Client: The site on YmcA from Kurthia is helical, with hydrophobic side chains lying among charged and polar ones. How does a nanobody cover the greasy parts without stranding the polar groups?

The target sequence is: MPERFSNEDIKRKAQQIAAQIEQSEEVAFFKRAEAQLNNNKKVQKKIAEIKLLQKQAVNLQHYGKYAAQHEVEAKIDALQQEIDDMPIVDQFKGVHKDVNELLQLVAKTMADHLEK

The starting nanobody is: EVQLVESGGGLVQPGRSLTLSCAASGWTLRGTVMTWYRQAPGKQRELVAFIDSGGTNLADSVKGRFTISRDNAKNSIYLQMNSLRPEDTALYYCAAGIAISGPRPDHADYWGQGTQVTVSS

The two are predicted to dock like this:
């Protein structure tokens, strides 16, 4: 009879599987998307615009110019939407979620197996 | 001037609660991902919670005990910390980043200086 796996053996194997998933092509795409996002001048320009608008909105609020404040806030929302719609940003958010869900599924599957 | 200022820290007994706040001045939190981090001496910085336009997210170590919220009218975010444990002892600080960066510690555009939370008998 082959030796039975102990709970410690199963836990160690689950940790090895988790480490292999971190080295998977999904994690590699995540790291590449992250680097591309950090170096994307179009994204960084939009971030710089949001920062300027954020300061303008507070100044307008400070001087009681609420209608102008709301217009600036709408521009912030529009720029945020433009960023969220960019393929690289959408890819980044999607891959990050998928990796987290996969790791949680692996942990749950291993816990269920140990209880049986 | 652009600032993030945390408050609400202190010394509390295990099992008690604290509410931390992070107030932004000089700009609006609109269009940002707001994140709470913590760091204990000699340990790596740990993400505790973040909030963006899509909702909230909590680290597994604090799920069920901590809650994050945002009040755009007050230009502030909050961390409600319940059932505190000694291992929650740390410097807690907030950070702000553009939402496209997600909850990434090395991509925050603004950082607070932090508020100390100590959980001890």
């Amino acid at each position: 009879m082959p030796e039975r796996f102990s709970n410690e053996d199963i836990k160690r194997k689950a940790q090895q599987i988790a480490a292999q998933i971190e080295q998977s092509e999904e994690v590699a795409f995540f790291k590449r998307a992250e680097a591309q996002l950090n170096n994307n001048k179009k994204v960084q320009k939009k971030i710089a615009e949001i920062k300027l608008l954020q300061k303008q909105a507070v100044n307008l609020q400070h001087y009681g110019k609420y209608a102008a404040q709301h217009e600036v806030e709408a521009k912030i929302d529009a720029l945020q939407q433009e960023i969220d719609d960019m393929p690289i940003v959408d890819q980044f958010k999607g891959v990050h979620k998928d990796v987290n869900e996969l790791l949680q599924l692996v942990a749950k599957t291993m816990a269920d197996h140990l209880e049986k | 001037e652009v600032q993030l200022v945390e408050s609400g820290g202190g010394l509390v007994q295990p099992g008690r609660s604290l509410t931390l706040s992070c107030a932004a001045s000089g700009w609006t939190l609109r269009g940002t991902v707001m994140t709470w981090y913590r760091q204990a001496p000699g340990k790596q910085r740990e993400l505790v919670a973040f909030i963006d336009s899509g909702g909230t997210n909590l680290a597994d170590s604090v799920k069920g005990r901590f809650t994050i919220s945002r009040d755009n009218a007050k230009n502030s975010i909050y961390l409600q910390m319940n059932s505190l444990r000694p291992e929650d002892t740390a410097l807690y600080y907030c950070a702000a980043g553009i939402a496209i960066s997600g909850p990434r510690p090395d991509h925050a555009d603004y950082w607070g200086q932090g508020t100390q939370v100590t959980v001890s008998s």

Consultant: We can compare substitutions one by one against the parent, the best design so far. Every structure and outcome here is computed, and none is confirmed by experiment. Numbering runs sequentially along each chain, without an antibody scheme.

Client: The first trial puts leucine in place of Tyr110, a CDR3 residue that grazes target Lys55. What happens?

Consultant: Predicted affinity is about the same, so the parent stays. The variant has no reliable pose, leaving its contacts uncertain, but the ring seems to contribute little.

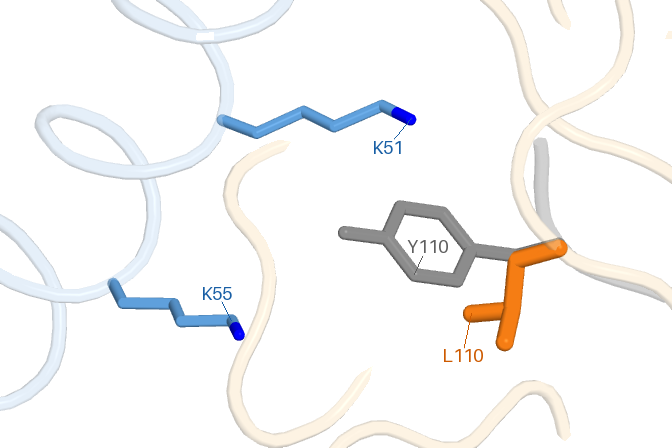
Leucine in place of Tyr110, overlaid on the parent's pose near target Lys51 and Lys55, with the old side chain gray, the new one orange and target residues blue. These views use one predicted model apiece and draw its polar contacts as dashes; only those that persist from model to model count as bonds in the text.

Client: And leucine in place of Thr32 in CDR1, which lightly touches target Gln54?

Consultant: That is predicted to weaken binding. No dependable pose emerges, though a larger, nonpolar side chain may fit poorly beside the glutamine's amide.

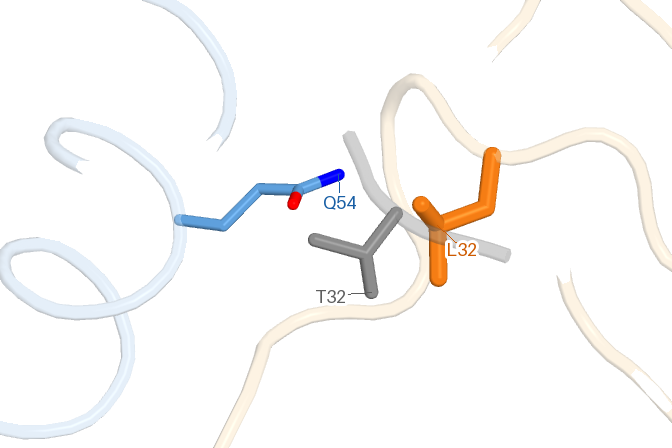
Leucine in place of Thr32, beside target Gln54.

Client: In CDR3, Arg104 forms a salt bridge with target Glu34, hydrogen bonds to Asn38 and rests on Phe92. What about leucine in its place?

Consultant: Predicted affinity hardly moves, and arginine stays. Leucine lies against target Phe30, so a hydrophobic contact may compensate for the lost polar ones.

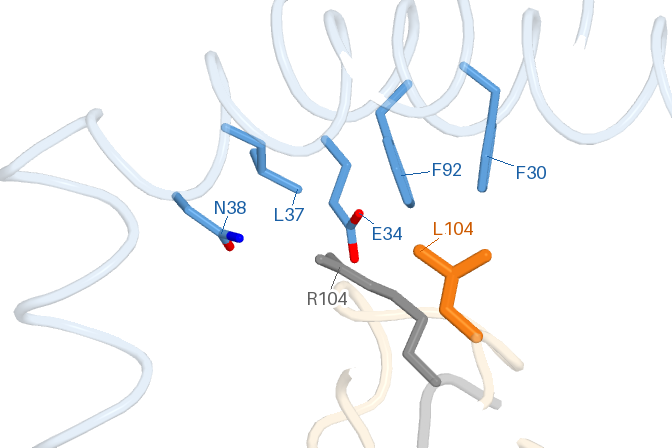
Leucine in place of Arg104, with target Phe30, Glu34, Asn38 and Phe92.

Client: What about glutamate in place of Asp109, the CDR3 residue that forms a salt bridge with target Lys51?

Consultant: Predicted binding is essentially unchanged, so aspartate remains. The new pose is uncertain, but keeping the negative charge may be enough.

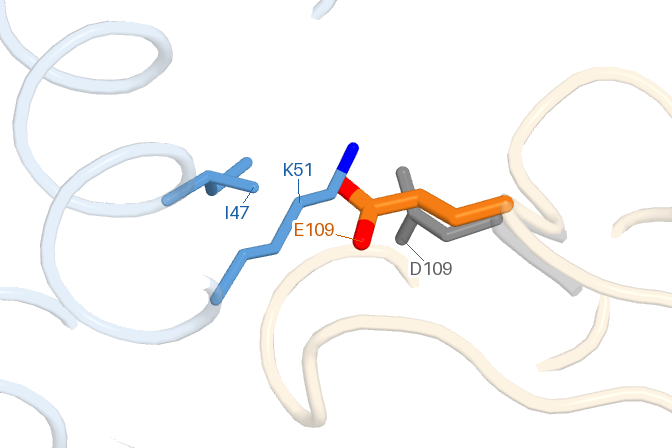
Glutamate in place of Asp109, overlaid on the parent's pose near target Ile47 and Lys51.

Client: Thr28 in CDR1 sits against target Gln54. How does histidine fare in its place?

Consultant: Predicted affinity holds level, and the parent is kept. Histidine makes a backbone hydrogen bond with target Gln54, touches Ala57 and hydrogen bonds to Glu73. These added contacts bring no evident gain, perhaps because polar groups must shed water to make them.

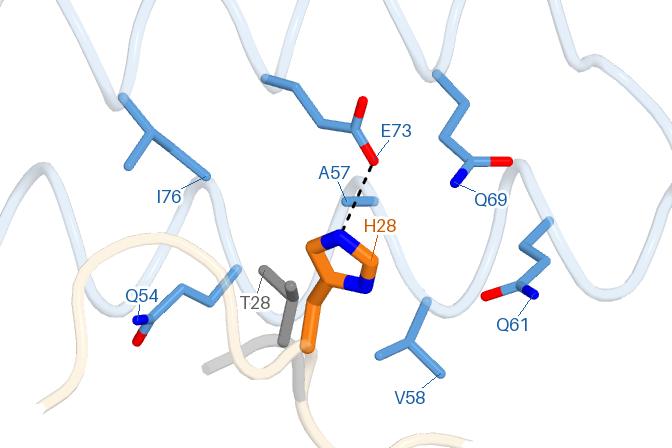
Histidine in place of Thr28, with target Gln54, Ala57 and Glu73.

Client: What does arginine do in place of Pro103, which leans on target His96 from CDR3?

Consultant: Predicted affinity increases greatly, and this becomes the parent. The pose shifts: Arg103 forms a salt bridge with target Glu34 and lies on Phe92, while binder Thr28 reaches target Ala57. Arginine plausibly suits this mixed patch, with a charged tip for the acid and a hydrocarbon stem for the ring. Removing proline may also free the loop to settle differently.

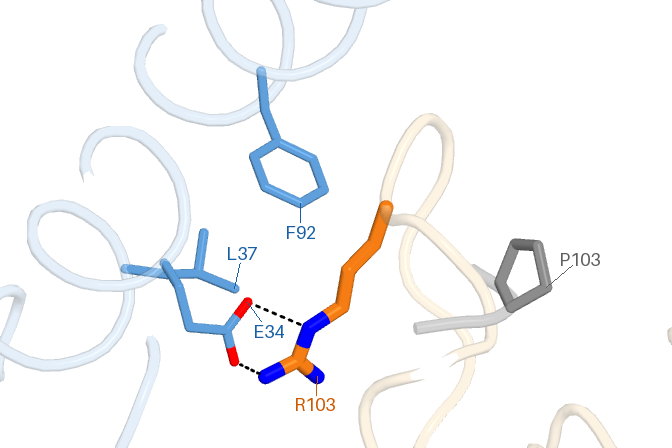
Arginine in place of Pro103, with the old binder overlaid on the new pose near target Glu34, Leu37 and Phe92.

Client: Arg30 in CDR1 forms salt bridges with target Glu73 and Asp77, plus a backbone hydrogen bond to Gln54. What about lysine in its place?

Consultant: It is predicted to weaken binding sharply, and the variant cannot be placed reliably. Since the charge is conserved, arginine's reach and broad, hydrogen-bonding guanidinium group probably matter for engaging both acids.

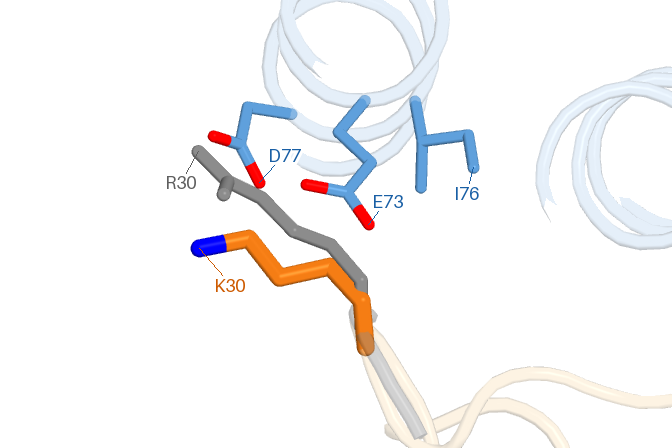
Lysine in place of Arg30, with target Glu73, Ile76 and Asp77.

Client: And phenylalanine in place of Arg30, facing those same acids?

Consultant: Predicted affinity again decreases steeply, with no trustworthy pose. A phenyl ring supplies bulk without charge or hydrogen bond donors, which fits the same explanation.

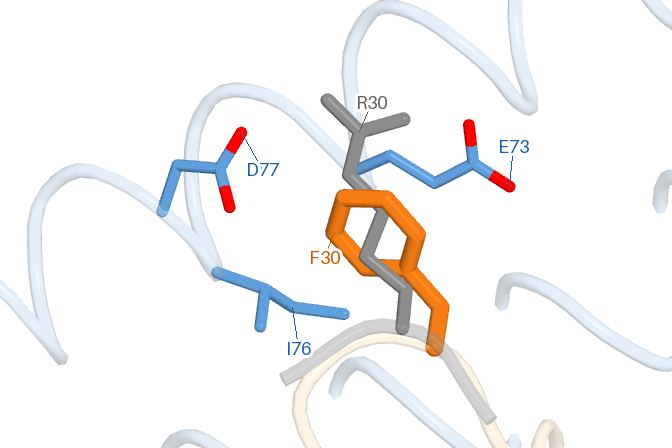
Phenylalanine in place of Arg30, with target Glu73, Ile76 and Asp77.

Client: In the current parent, Arg104 rests against target Phe30. What does glutamate do in its place?

Consultant: Predicted affinity decreases. Glutamate only brushes target Glu34 and His96, and binder Ile100 loses contact with target Leu37. Leucine was tolerated here in the earlier parent, so repulsion from Glu34 is a likelier cause than a strict need for arginine.

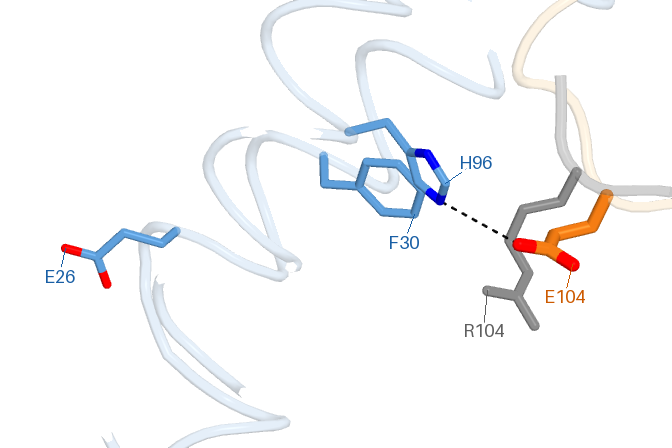
Glutamate in place of Arg104, with target Glu26, Phe30 and His96.

Client: Binder Thr28 now touches target Gln54 and Ala57, and its backbone hydrogen bonds to that of Gln54. What about leucine in its place?

Consultant: A large decrease in predicted affinity follows, and the pose is unresolved. Histidine's earlier tolerance argues against size alone. The position may prefer a polar side chain, although the two trials have different parents.

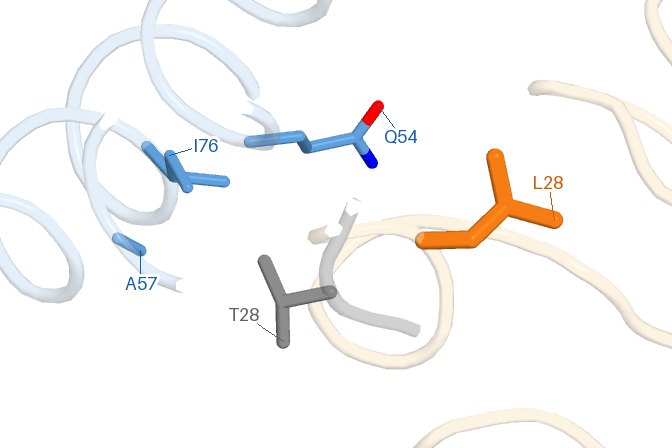
Leucine in place of Thr28, overlaid on the parent's pose near target Gln54, Ala57 and Ile76.

Client: What about isoleucine in place of Leu29, a CDR1 residue with no consistent target contact?

Consultant: This is predicted to strengthen binding and is carried forward. Isoleucine makes no consistent contact either, and binder Ile100 loses its contact with target Leu37, so the contacts do not explain the gain. An effect on the shape of CDR1 is possible.

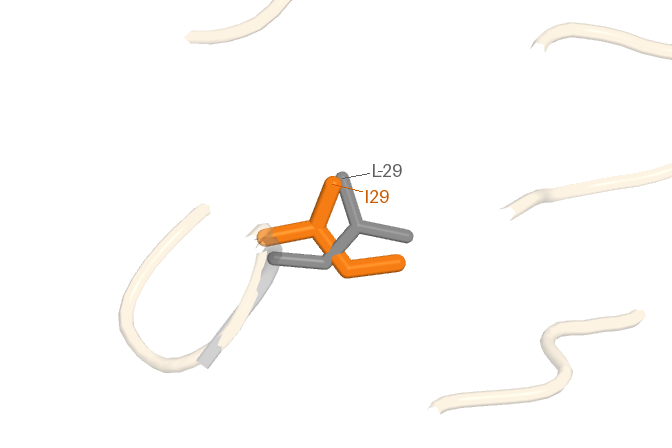
Isoleucine in place of Leu29, with no target residue near enough to be drawn.

Client: Trp27 in CDR1 lies against target Gln54. How does arginine do in its place?

Consultant: Binding is predicted to weaken greatly. Without a reliable pose the reason is tentative, but the substitution removes a broad aromatic face and brings positive charge near target Lys51 and Lys55.

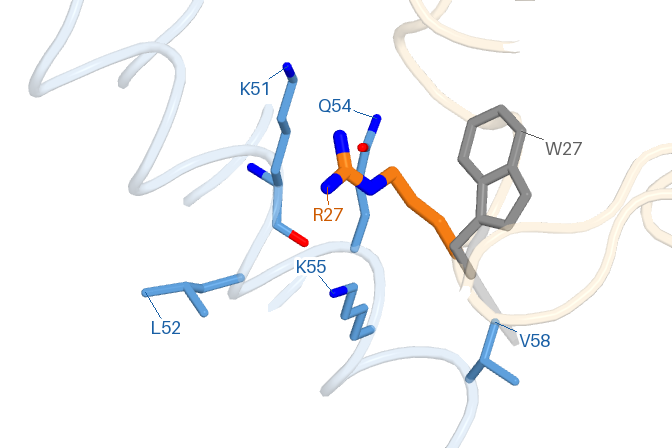
Arginine in place of Trp27, overlaid on the parent's pose near target Lys51, Gln54 and Lys55.

Client: And tryptophan in place of Gly102 in CDR3, which skims target Phe30 and Phe92?

Consultant: Predicted affinity decreases. Tryptophan contacts target Leu37, Asn38, Val43, Val89 and Phe92, but its neighbours rearrange. Binder Ile98 loses target Ile47, and binder Ile100 trades target Val89 for Ile47. Accommodating the ring, or giving up glycine's flexibility, may cost more than the new packing returns.

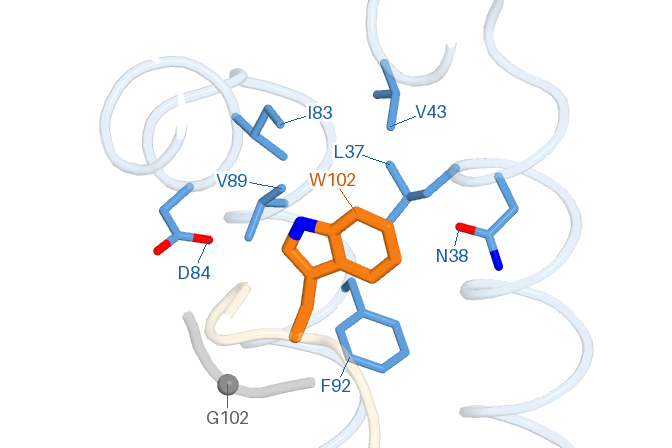
Tryptophan in place of Gly102, with target Leu37, Asn38, Val43, Val89 and Phe92.

Client: Ile98 in CDR3 contacts target Ile47, Ile50 and Lys51. What happens with threonine in its place?

Consultant: Predicted affinity increases, giving a new parent. Threonine keeps only the Ile47 contact, and the pose shifts. Binder Arg30 gains target Ile76, binder Thr32 hydrogen bonds to target Gln54, and the nanobody's framework Leu47 meets target Asn100. Meanwhile, binder Ala99 loses its backbone hydrogen bond to target Gln80, and binder Ile100 leaves target Ile83 and Val89. The smaller side chain may let the whole nanobody sit more favorably.

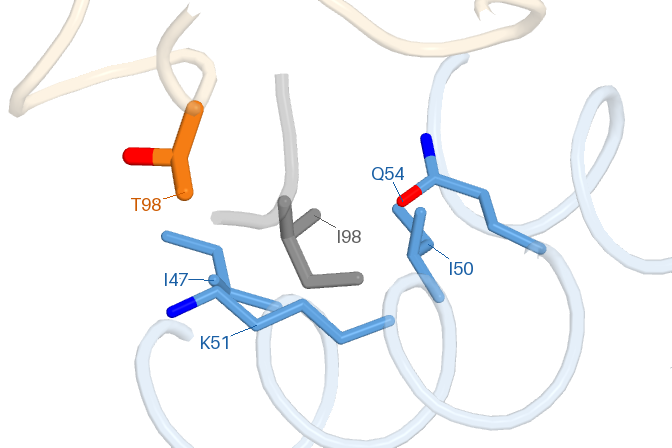
Threonine in place of Ile98, with target Ile47, Ile50, Lys51 and Gln54.

Client: What about glutamine in place of that Thr98, against target Ile47?

Consultant: That is predicted to weaken binding, so threonine stays. Glutamine still touches Ile47, but the pose moves again. Contacts with target Gln80 and Val89 return, while binder Leu47 leaves target Asn100 and binder Phe50 leaves target His96 and Lys97. Threonine's advantage therefore seems to lie in compactness more than in polarity alone.

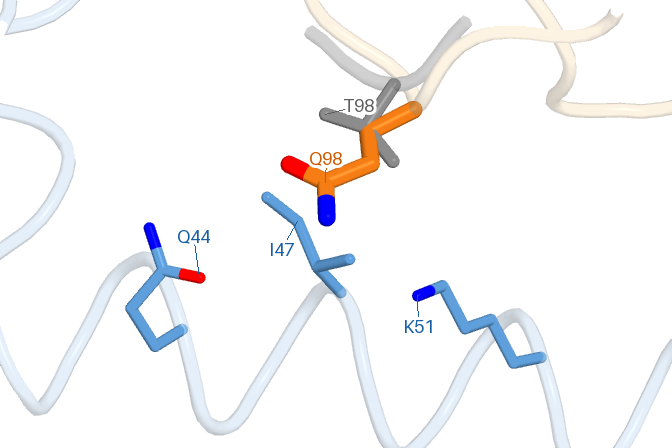
Glutamine in place of Thr98, with target Gln44, Ile47 and Lys51.

Client: Ile100 in CDR3 sits among target Leu37, Ile47 and Phe92. What does threonine do in its place?

Consultant: Predicted affinity decreases sharply. Threonine retains only Leu37, and binder Arg30, Leu47 and Phe50 lose contacts too, although binder Arg104 and Asp109 gain some. A smaller, polar side chain probably covers this hydrophobic patch poorly.

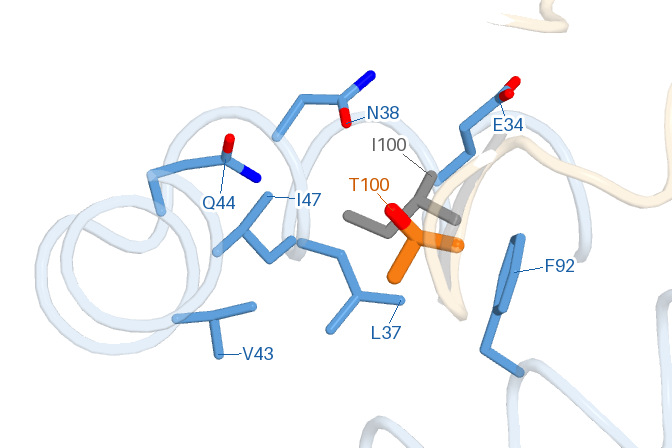
Threonine in place of Ile100, with target Leu37, Ile47 and Phe92.

Client: And isoleucine in place of Leu58 in CDR2, which makes a backbone hydrogen bond to target Lys97?

Consultant: There is no appreciable change in predicted affinity, so leucine stays. Isoleucine has no persistent target contact, suggesting that this hydrogen bond contributes little.

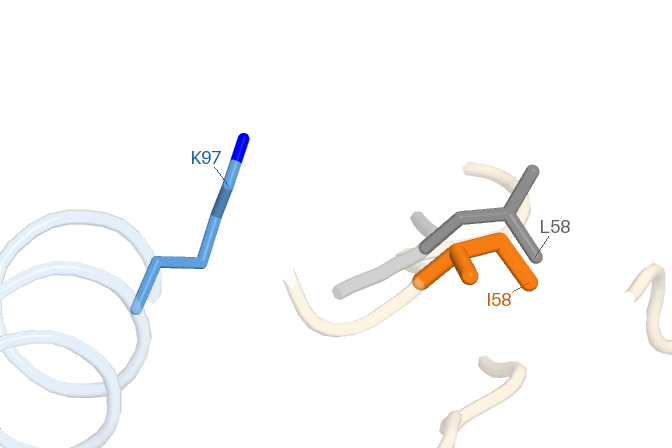
Isoleucine in place of Leu58, near target Lys97.

Client: Which design comes out best overall?

Consultant: The one with arginine in place of Pro103, isoleucine in place of Leu29 and threonine in place of Ile98. Its predicted binding is far stronger than that of the starting nanobody, and its interface is modelled with confidence.

Its sequence is: EVQLVESGGGLVQPGRSLTLSCAASGWTIRGTVMTWYRQAPGKQRELVAFIDSGGTNLADSVKGRFTISRDNAKNSIYLQMNSLRPEDTALYYCAAGTAISGRRPDHADYWGQGTQVTVSS

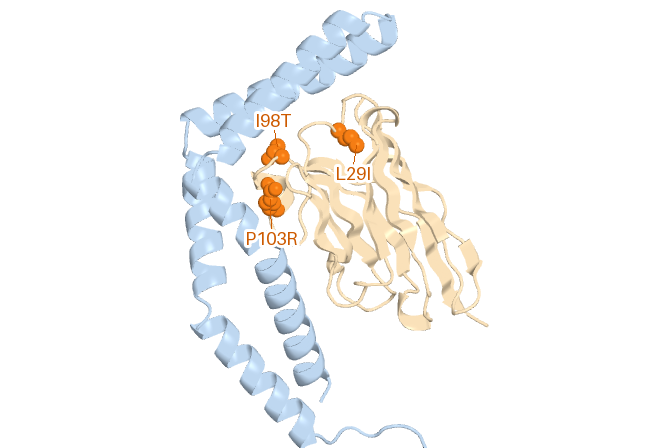
The whole final complex, with the target pale blue, the binder pale orange and the substituted Ile29, Thr98 and Arg103 side chains as orange spheres.

Client: So what does this target want from a binder?

Consultant: In CDR1, the predictions favor Arg30 for the target's acidic pair, Glu73 and Asp77. They also favor aromatic Trp27 and polar Thr28 and Thr32 around target Gln54, with Ile29 apparently helping indirectly.

In CDR3, they favor hydrophobic Ile100 against target Leu37, Ile47 and Phe92, a compact threonine at 98, glycine at 102 and arginine at 103. That arginine's partners depend on the pose. In the final model it lies against target Phe92, His96 and the like-charged Lys93, while binder Arg104 holds the salt bridge to target Glu34.

The predictions argue against lysine or phenylalanine at binder position 30, arginine at 27, leucine at 28 or 32, and a small polar residue at 100. They also disfavor extra bulk at 98 or 102 and an acid at 104. Added contacts alone are a poor guide here, so judge each side chain by its chemical match and by what it does to the rest of the interface.